Reshaping a nanobody against a fungal cyanovirin-N domain

The target is a cyanovirin-N domain-containing protein from the Colletotrichum destructivum species complex. The site spans several strands, neighboring loops and the acidic C-terminal tail.

Target sequence: MKFFALTPLLLSIGGAAANARYCLCAADGNGEDQATRRVCNRYIEGVLKMNDGGSVHLGKTSDGLDHDLCVGDTDDAFIWEDFGRQCQEIGKVASLNCWRDDD

Starting nanobody: QVQLVESGGGLVQPGGSLRLSCAASGITLNFSTVGWYRQAPGKQRELVARSPVAPPTTYADSVKGRFTISRDNDKSTVYLQMNSLKPEDTAVYYCNIKGPSTSSGRREDSWGQGTQVTVSS

Structure prediction before any mutation:
């Protein structure tokens, strides 16, 4: 009897919507600052390459949101799926959020 | 499912103050762009204030210095403090929340039903 392995649904969404300028790791609807910092530092240190070849730094979300935010130069700085994988592997959290400029 | 309920509107004299509230459910504000828009009779809806996830906050020129957008993430509530109100601020005020991105890059764009603000002698 064949088991249907629960294959993760690969939502292969190409194009600009899958890229982002800002990303953070998240869990349970909140930012996970230590995870975000760990993942962002891998990009800062050059262990992970920026998709746009640009600079990257650790910043903050808007006033009153109080979370660390990984910030690139352009809307092509991060590939959403790659950042999410890093949140899971390095940050130990399964969730993320990313944004483009003017999101 | 996101639901937004505005409150705090009413009738106020020129120079007065009001504080609008927008209670959100089904969404975390930590990952949302929040905003207030208004629409006066016979006019197009216009931006009043917007606070995206990454700074800066923007205000319409006509309200800058008088209105302040803020949020309380623990209460899932967005606020608009309106000071020094003028008759031209009379409008229906709408809360807008653009929710967290998904893996597809889409964000849910939600609107409240509005609360009336009337500034009149």
């Amino acid at each position: 009897m064949k088991f249907f392995a629960l294959t993760p649904l690969l939502l292969s969404i190409g194009g600009a919507a899958a890229n982002a300028r800002y990303c953070l790791c998240a869990a349970d609807g909140n930012g996970e600052d230590q995870a975000t910092r760990r993942v962002c530092n891998r990009y800062i240190e050059g262990v992970l390459k920026m998709n746009d070849g640009g600079s990257v730094h650790l910043g903050k979300t808007s006033d009153g949101l109080d979370h660390d935010l990984c910030v690139g130069d352009t809307d092509d700085a991060f590939i959403w799926e790659d950042f999410g994988r890093q949140c899971q592997e390095i940050g130990k959290v399964a969730s993320l959020n990313c944004w483009r400029d003017d999101d | 499912q996101v639901q937004l309920v505005e409150s705090g509107g009413g009738l106020v004299q020129p120079g007065g103050s009001l504080r609008l509230s927008c209670a959100a459910s089904g969404i975390t504000l930590n990952f949302s762009t929040v905003g207030w828009y208004r629409q006066a009779p016979g006019k197009q809806r216009e931006l009043v204030a917007r606070s995206p996830v990454a700074p800066p906050t923007t205000y319409a020129d006509s309200v800058k210095g008088r209105f302040t957008i803020s949020r309380d993430n623990d209460k899932s509530t967005v606020y608009l403090q309106m000071n020094s109100l003028k008759p031209e601020d009379t409008a229906v005020y709408y809360c807008n929340i653009k929710g967290p991105s998904t893996s597809s890059g889409r964000r849910e764009d939600s609107w409240g039903q509005g609360t009336q603000v009337t500034v009149s002698s």

Nothing here was tested at the bench: the structures and all effects on binding are computed. Numbering is sequential along each chain, not by an antibody scheme. Swaps are always in the binder, and three-letter names denote target residues unless marked otherwise.

Initially, the binder's CDR1 lies against Asn30 and Trp99, CDR2 against Tyr22 and Ser62, and CDR3 along Trp80, Cys98 and the tail.

The first candidate swaps serine 104 to tryptophan and arginine 107 to lysine. The serine has no steady partner, while the arginine rests on Trp99 and hydrogen-bonds to the Asp103 backbone. The predicted effect is neutral. The tryptophan reaches Ile13 and the lysine pairs with Asp103, but contacts with Ser62 and Cys98 lapse elsewhere, perhaps offsetting them.

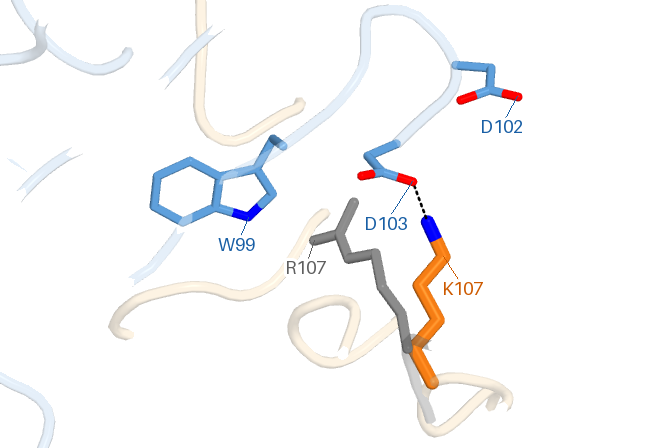
Arginine 107 to lysine near Trp99, Asp102 and Asp103, with the old side chain gray, the new one orange and target residues blue. Dashes in these pictures mark polar contacts in a single prediction; some don't hold up in repeat predictions, and the text doesn't count them.

Next come valine 53 to asparagine and serine 103 to isoleucine. The valine sits against Thr61 and Trp99, its backbone bonded to Ser62; the serine grazes Trp80. The calculation disfavors the pair and finds no reliable pose. A polar amide may suit the valine's nonpolar niche poorly.

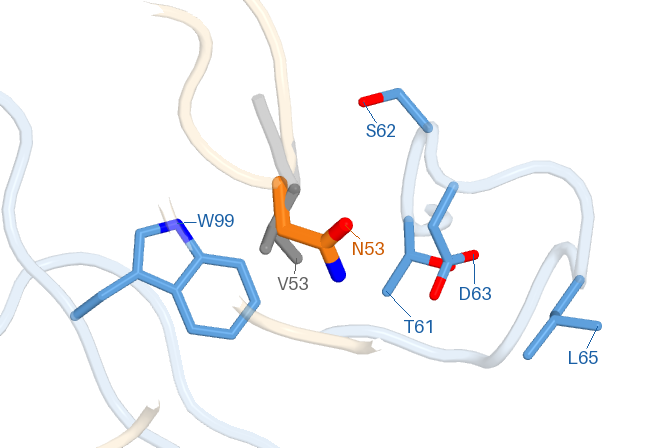
Valine 53 to asparagine, with Thr61, Ser62 and Trp99.

Phenylalanine 31 to histidine is paired with arginine 107 to aspartate, which replaces the residue touching Trp99 and Asp103. The phenylalanine nestles among Leu24, Gly29 to Gly31, Asn97 and Trp99. The modelled interface deteriorates, leaving the binder's placement uncertain. A carboxylate facing the acidic tail is a plausible culprit.

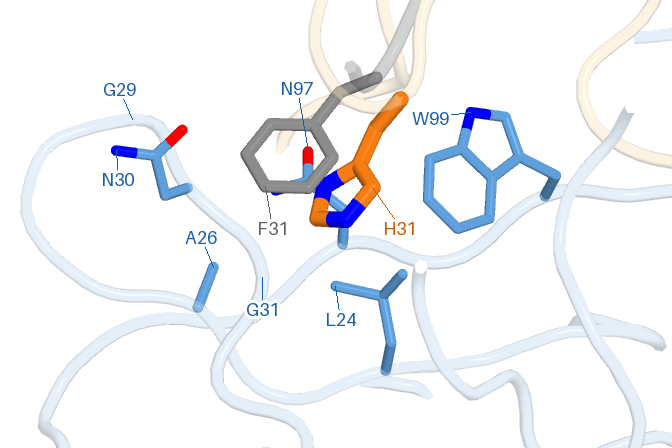
Phenylalanine 31 to histidine, overlaid on the earlier pose, with Leu24, Asn30 and Trp99.

Another candidate combines asparagine 30 to tyrosine, threonine 102 to tryptophan and serine 104 to tyrosine. The asparagine bonds to the target's Asn30 and touches His67, the threonine skims Trp80, and the serine is free. This is a predicted loss, with no dependable pose. So much aromatic bulk may be hard to fit.

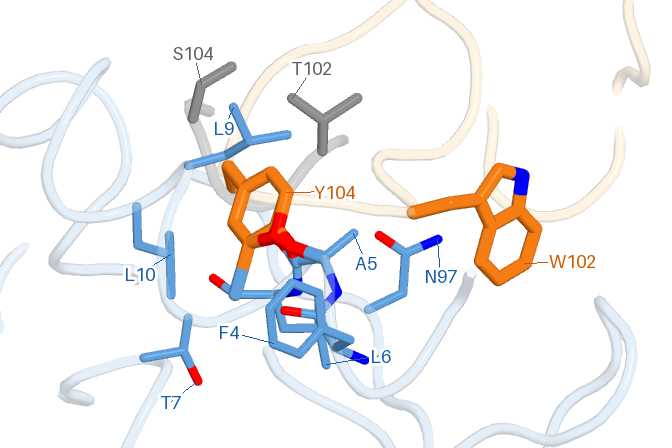
Serine 104 to tyrosine and threonine 102 to tryptophan, with Phe4, Leu6, Leu10 and Asn97.

Threonine 102 to serine alone trims the residue that skims Trp80. The calculation is indifferent. Serine makes the same glancing contact, suggesting that the methyl group contributes little.

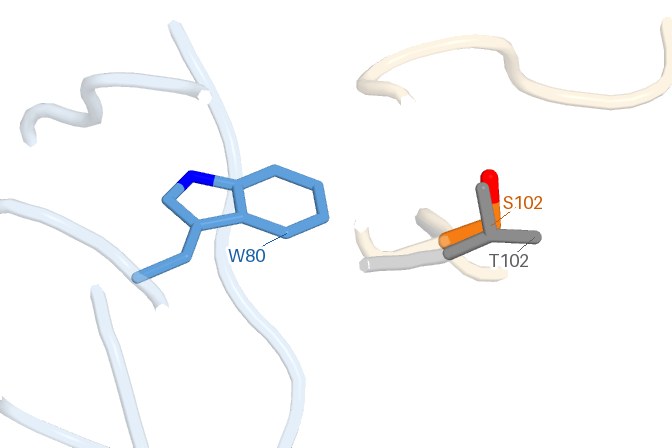
Threonine 102 to serine beside Trp80.

Proline 55 to valine, glycine 105 to phenylalanine and arginine 107 to valine come together. The proline leans on Ser62, the glycine has no partner, and the arginine meets Trp99 and Asp103. The modelled interface holds about level, although the pose shifts. Valine 55 reaches Tyr22 and bonds to Ser62 through its backbone, while the other new residues find nothing steady. The binder's Arg50 picks up the Asp103 backbone, possibly standing in for the lost arginine.

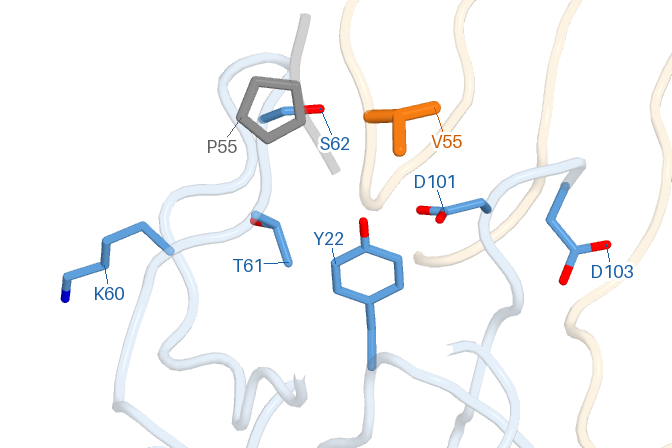
Proline 55 to valine, with Tyr22, Lys60 and Ser62.

Phenylalanine 31 to histidine returns, now with valine 53 to isoleucine; both old residues touch Trp99, from CDR1 and CDR2 respectively. The pair is computed to be favorable and becomes the running best. Histidine hydrogen-bonds to the Gly29 backbone, touches Leu65, and bonds through its own backbone to Asp63 and Trp99. Isoleucine keeps the valine's contacts and adds Tyr22, Asp63 and Leu69. Fuller packing and new polar bonds could both help. The result also points toward aspartate 107 in histidine's earlier loss.

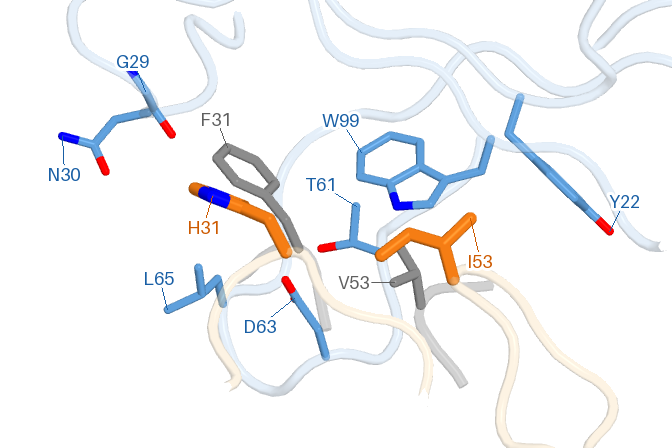
Phenylalanine 31 to histidine and valine 53 to isoleucine, with Tyr22, Gly29, Asp63 and Trp99.

On this background, proline 55 to glutamine changes the residue leaning on Ser62. The predicted effect is negative, and no convincing pose emerges. Since valine was tolerated in an earlier combination, the position may prefer a compact nonpolar side chain.

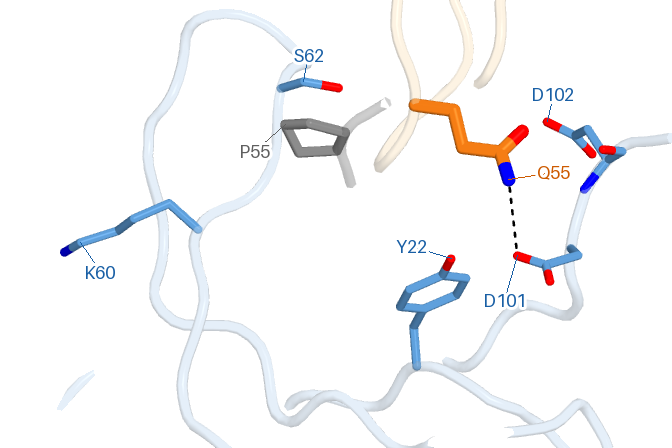
Proline 55 to glutamine near Tyr22, Lys60 and Ser62.

Histidine 31 to serine removes the ring that contacts Gly29 and Leu65. The swap is computed to be unfavorable, with the docking uncertain. Serine is probably too small for a space that phenylalanine and histidine both fill.

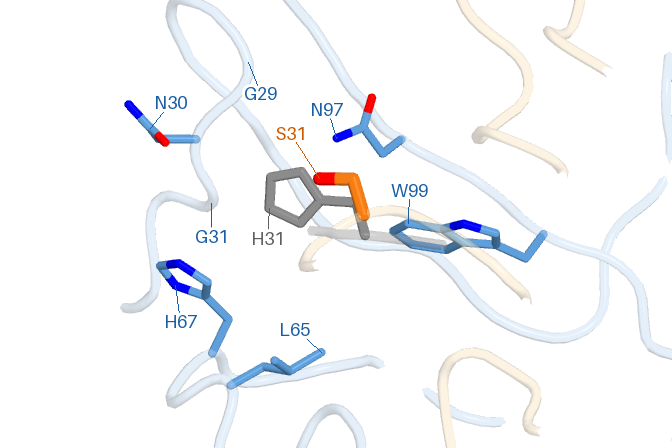
Histidine 31 to serine, with Gly29, Leu65 and Trp99.

The next candidate takes the same histidine 31 to leucine, threonine 33 to serine and proline 100 to tyrosine. The threonine brushes Trp99, and the proline lies on Asn97 and Trp99. There is no clear predicted gain or loss. In a shifted pose, leucine contacts Leu24, Gly29 and Asn30, and serine bonds to the Asp103 backbone. Tyrosine adds Leu96 and a bond to the Cys98 backbone. These may compensate for the histidine's lost hydrogen bonds.

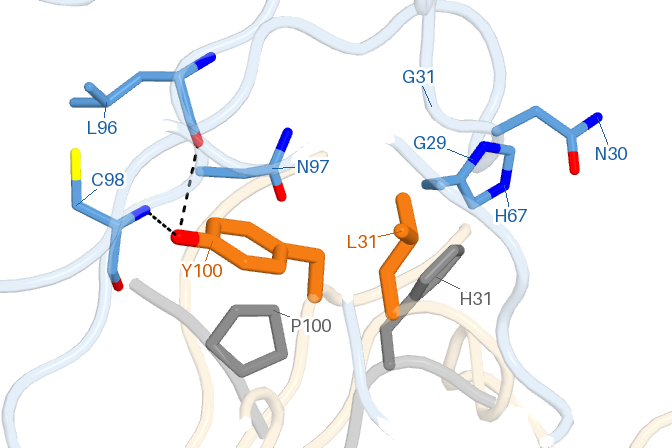
Histidine 31 to leucine and proline 100 to tyrosine, with Gly29, Asn30, Leu96 and Cys98.

Histidine 31 to arginine, proline 100 to arginine and threonine 102 to leucine replace the residues by Gly29, on Trp99 and grazing Trp80, respectively. The modelled interface deteriorates sharply, and the pose cannot be trusted. Long, charged side chains may fit badly against these largely uncharged surfaces.

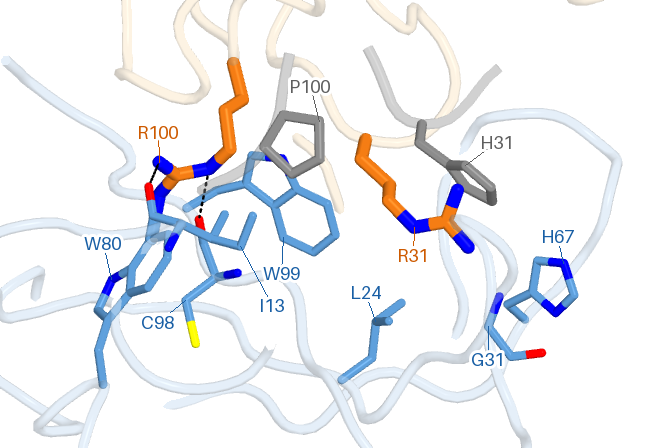
Histidine 31 and proline 100, each to arginine, with Leu24, His67, Trp80 and Trp99.

Isoleucine 53 to leucine is tried with threonine 102 to isoleucine and serine 103 to tyrosine. Isoleucine 53 sits among Tyr22, Leu69 and Trp99, the threonine brushes Trp80, Leu96 and Asn97, and the serine now bonds to Ser95. The calculation strongly disfavors the set and settles on no pose. Position 53 may need beta branching, but the bulkier CDR3 could equally be responsible.

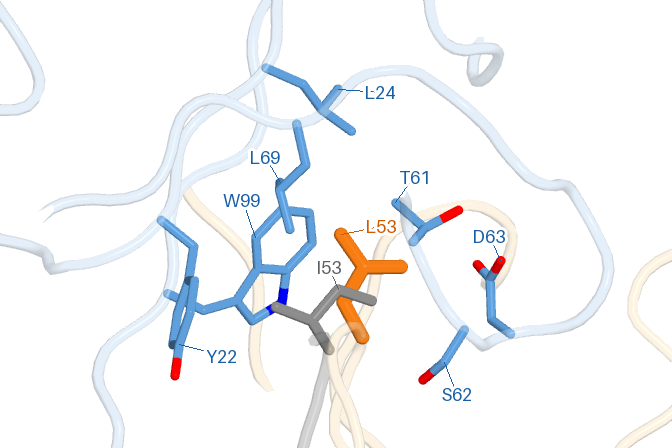
Isoleucine 53 to leucine, with Tyr22, Leu69 and Trp99.

Then come asparagine 30 to aspartate, lysine 98 to tyrosine and glycine 105 to tyrosine. The asparagine now rests on Leu65, the lysine just reaches Asp103, and the glycine is free. A large predicted loss follows, without a credible pose. Adding an acid and removing a base may be costly at an acidic site.

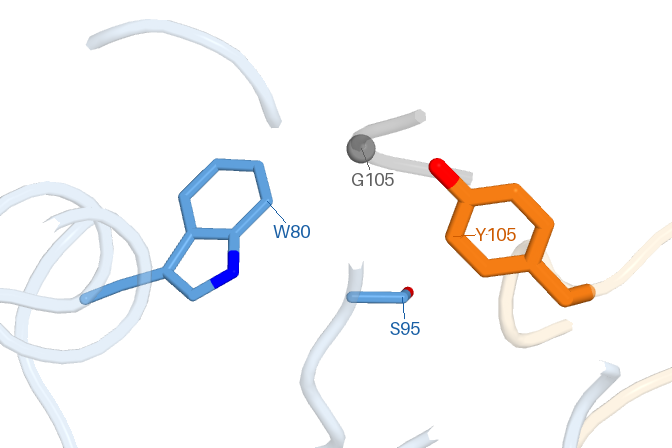
Glycine 105 to tyrosine, overlaid on the earlier pose, with Trp80 and Ser95.

Lysine 98 to arginine, on its own, alters the side chain that just reaches Asp103. It is favored by the calculation and joins the running best. Arginine forms a salt bridge with Asp103, probably because its longer reach and broad guanidinium group engage the carboxylate more readily.

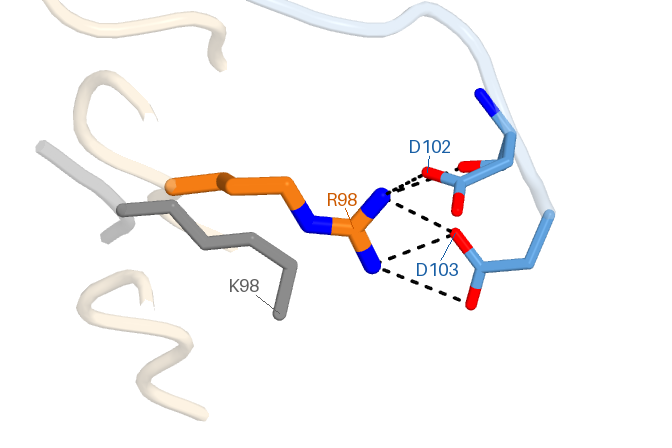
Lysine 98 to arginine beside Asp102 and Asp103.

Alanine 54 to glycine accompanies proline 100 to aspartate and glycine 105 to aspartate. The alanine touches Tyr22, the proline Asn97 and Trp99, and the glycine only grazes Ala18. The predicted effect is strongly negative, with no well-defined pose. Lost packing, looser loops and repulsion from the tail could all contribute.

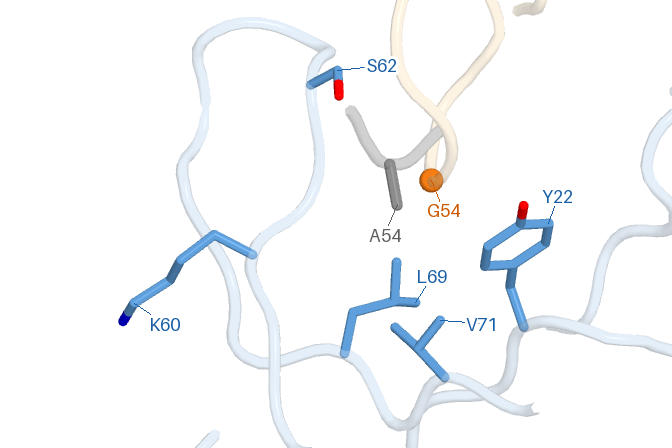
Alanine 54 to glycine, with Tyr22, Ser62 and Leu69.

Leucine 29 to phenylalanine, serine 101 to arginine and serine 103 to aspartate are combined. The leucine brushes Asp63, serine 101 pairs backbone to backbone with Cys98, and serine 103 now touches Trp80. The modelled interface improves, and all three swaps are carried forward. Arginine keeps the backbone bond, lies on Trp80 and forms a salt bridge with the target's Asp103. The new aspartate bonds to Ser95, while phenylalanine has no steady partner. CDR1 gains hydrogen bonds, though the binder's Arg107 loses a salt bridge with Asp102. The CDR3 contacts seem the likeliest explanation, but no swap is isolated.

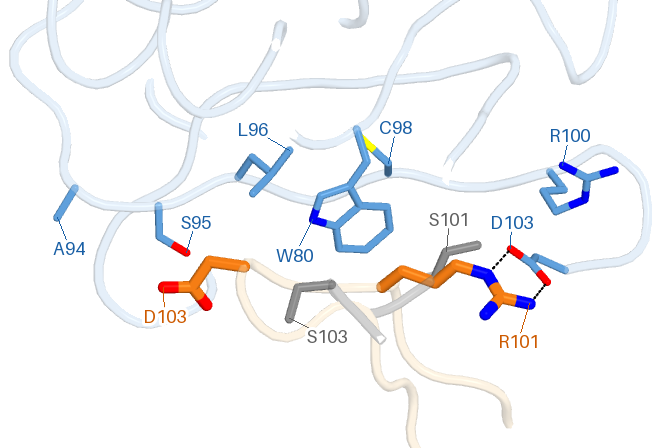
Serine 101 to arginine and serine 103 to aspartate, with the target's Trp80, Ser95, Cys98 and Asp103.

Asparagine 30 to aspartate recurs with serine 51 to glycine and aspartate 103 to leucine. The asparagine contacts the target's Asn30 and Leu65, the serine skims Ser62, and the aspartate bonds to Ser95. The set is computed to be highly unfavorable. Aspartate 30 retains only Leu65, glycine has no steady contact, and leucine moves onto Leu96. The binder's Arg101 loses its bonds to Cys98 and Asp103, and its Ile53 leaves Tyr22, suggesting that the disruption spreads across the interface.

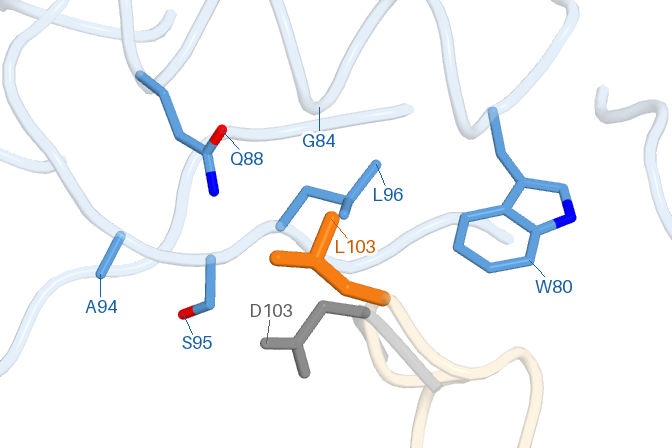
Aspartate 103 to leucine, with Trp80, Ser95 and Leu96.

The best design overall therefore carries Phe29, His31, Ile53, Arg98, Arg101 and Asp103 in the binder. Its predicted gain over the start is large, although the modelled interface is only moderately certain.

Final nanobody: QVQLVESGGGLVQPGGSLRLSCAASGITFNHSTVGWYRQAPGKQRELVARSPIAPPTTYADSVKGRFTISRDNDKSTVYLQMNSLKPEDTAVYYCNIRGPRTDSGRREDSWGQGTQVTVSS

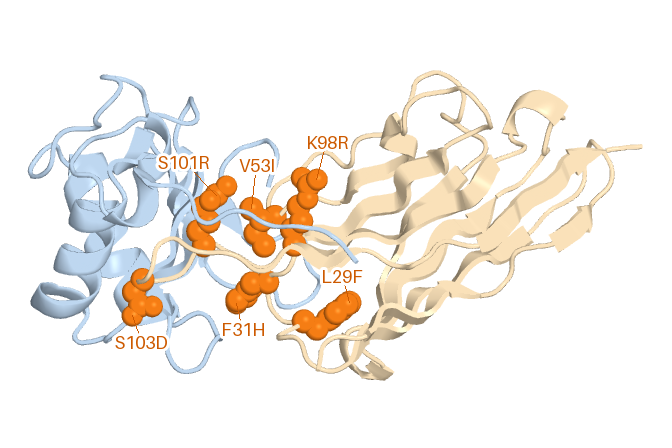
The final complex, with the target pale blue, the binder pale orange and side chains that differ from the start as orange spheres.

The predictions favor a binder that surrounds Trp99 and offers positive charge to the tail. Binder position 31 wants a substantial, uncharged side chain, with histidine adding hydrogen bonds. Position 53 suits isoleucine, packed among Tyr22, Leu69 and Trp99, while the CDR2 backbone holds Ser62. Arginine at 98 is the one gain traced to a single swap. Arginine at 101, spanning Trp80 and the tail, and a small polar residue at 103, facing Ser95, are supported only in combination. Position 107 is more forgiving.

The clearest things to avoid are serine at 31 and glutamine at 55. With less certainty, since the swaps came in groups, the predictions also discourage replacing asparagine 30, charge at 100, aspartate at 107, and bulky side chains at 102 or 103.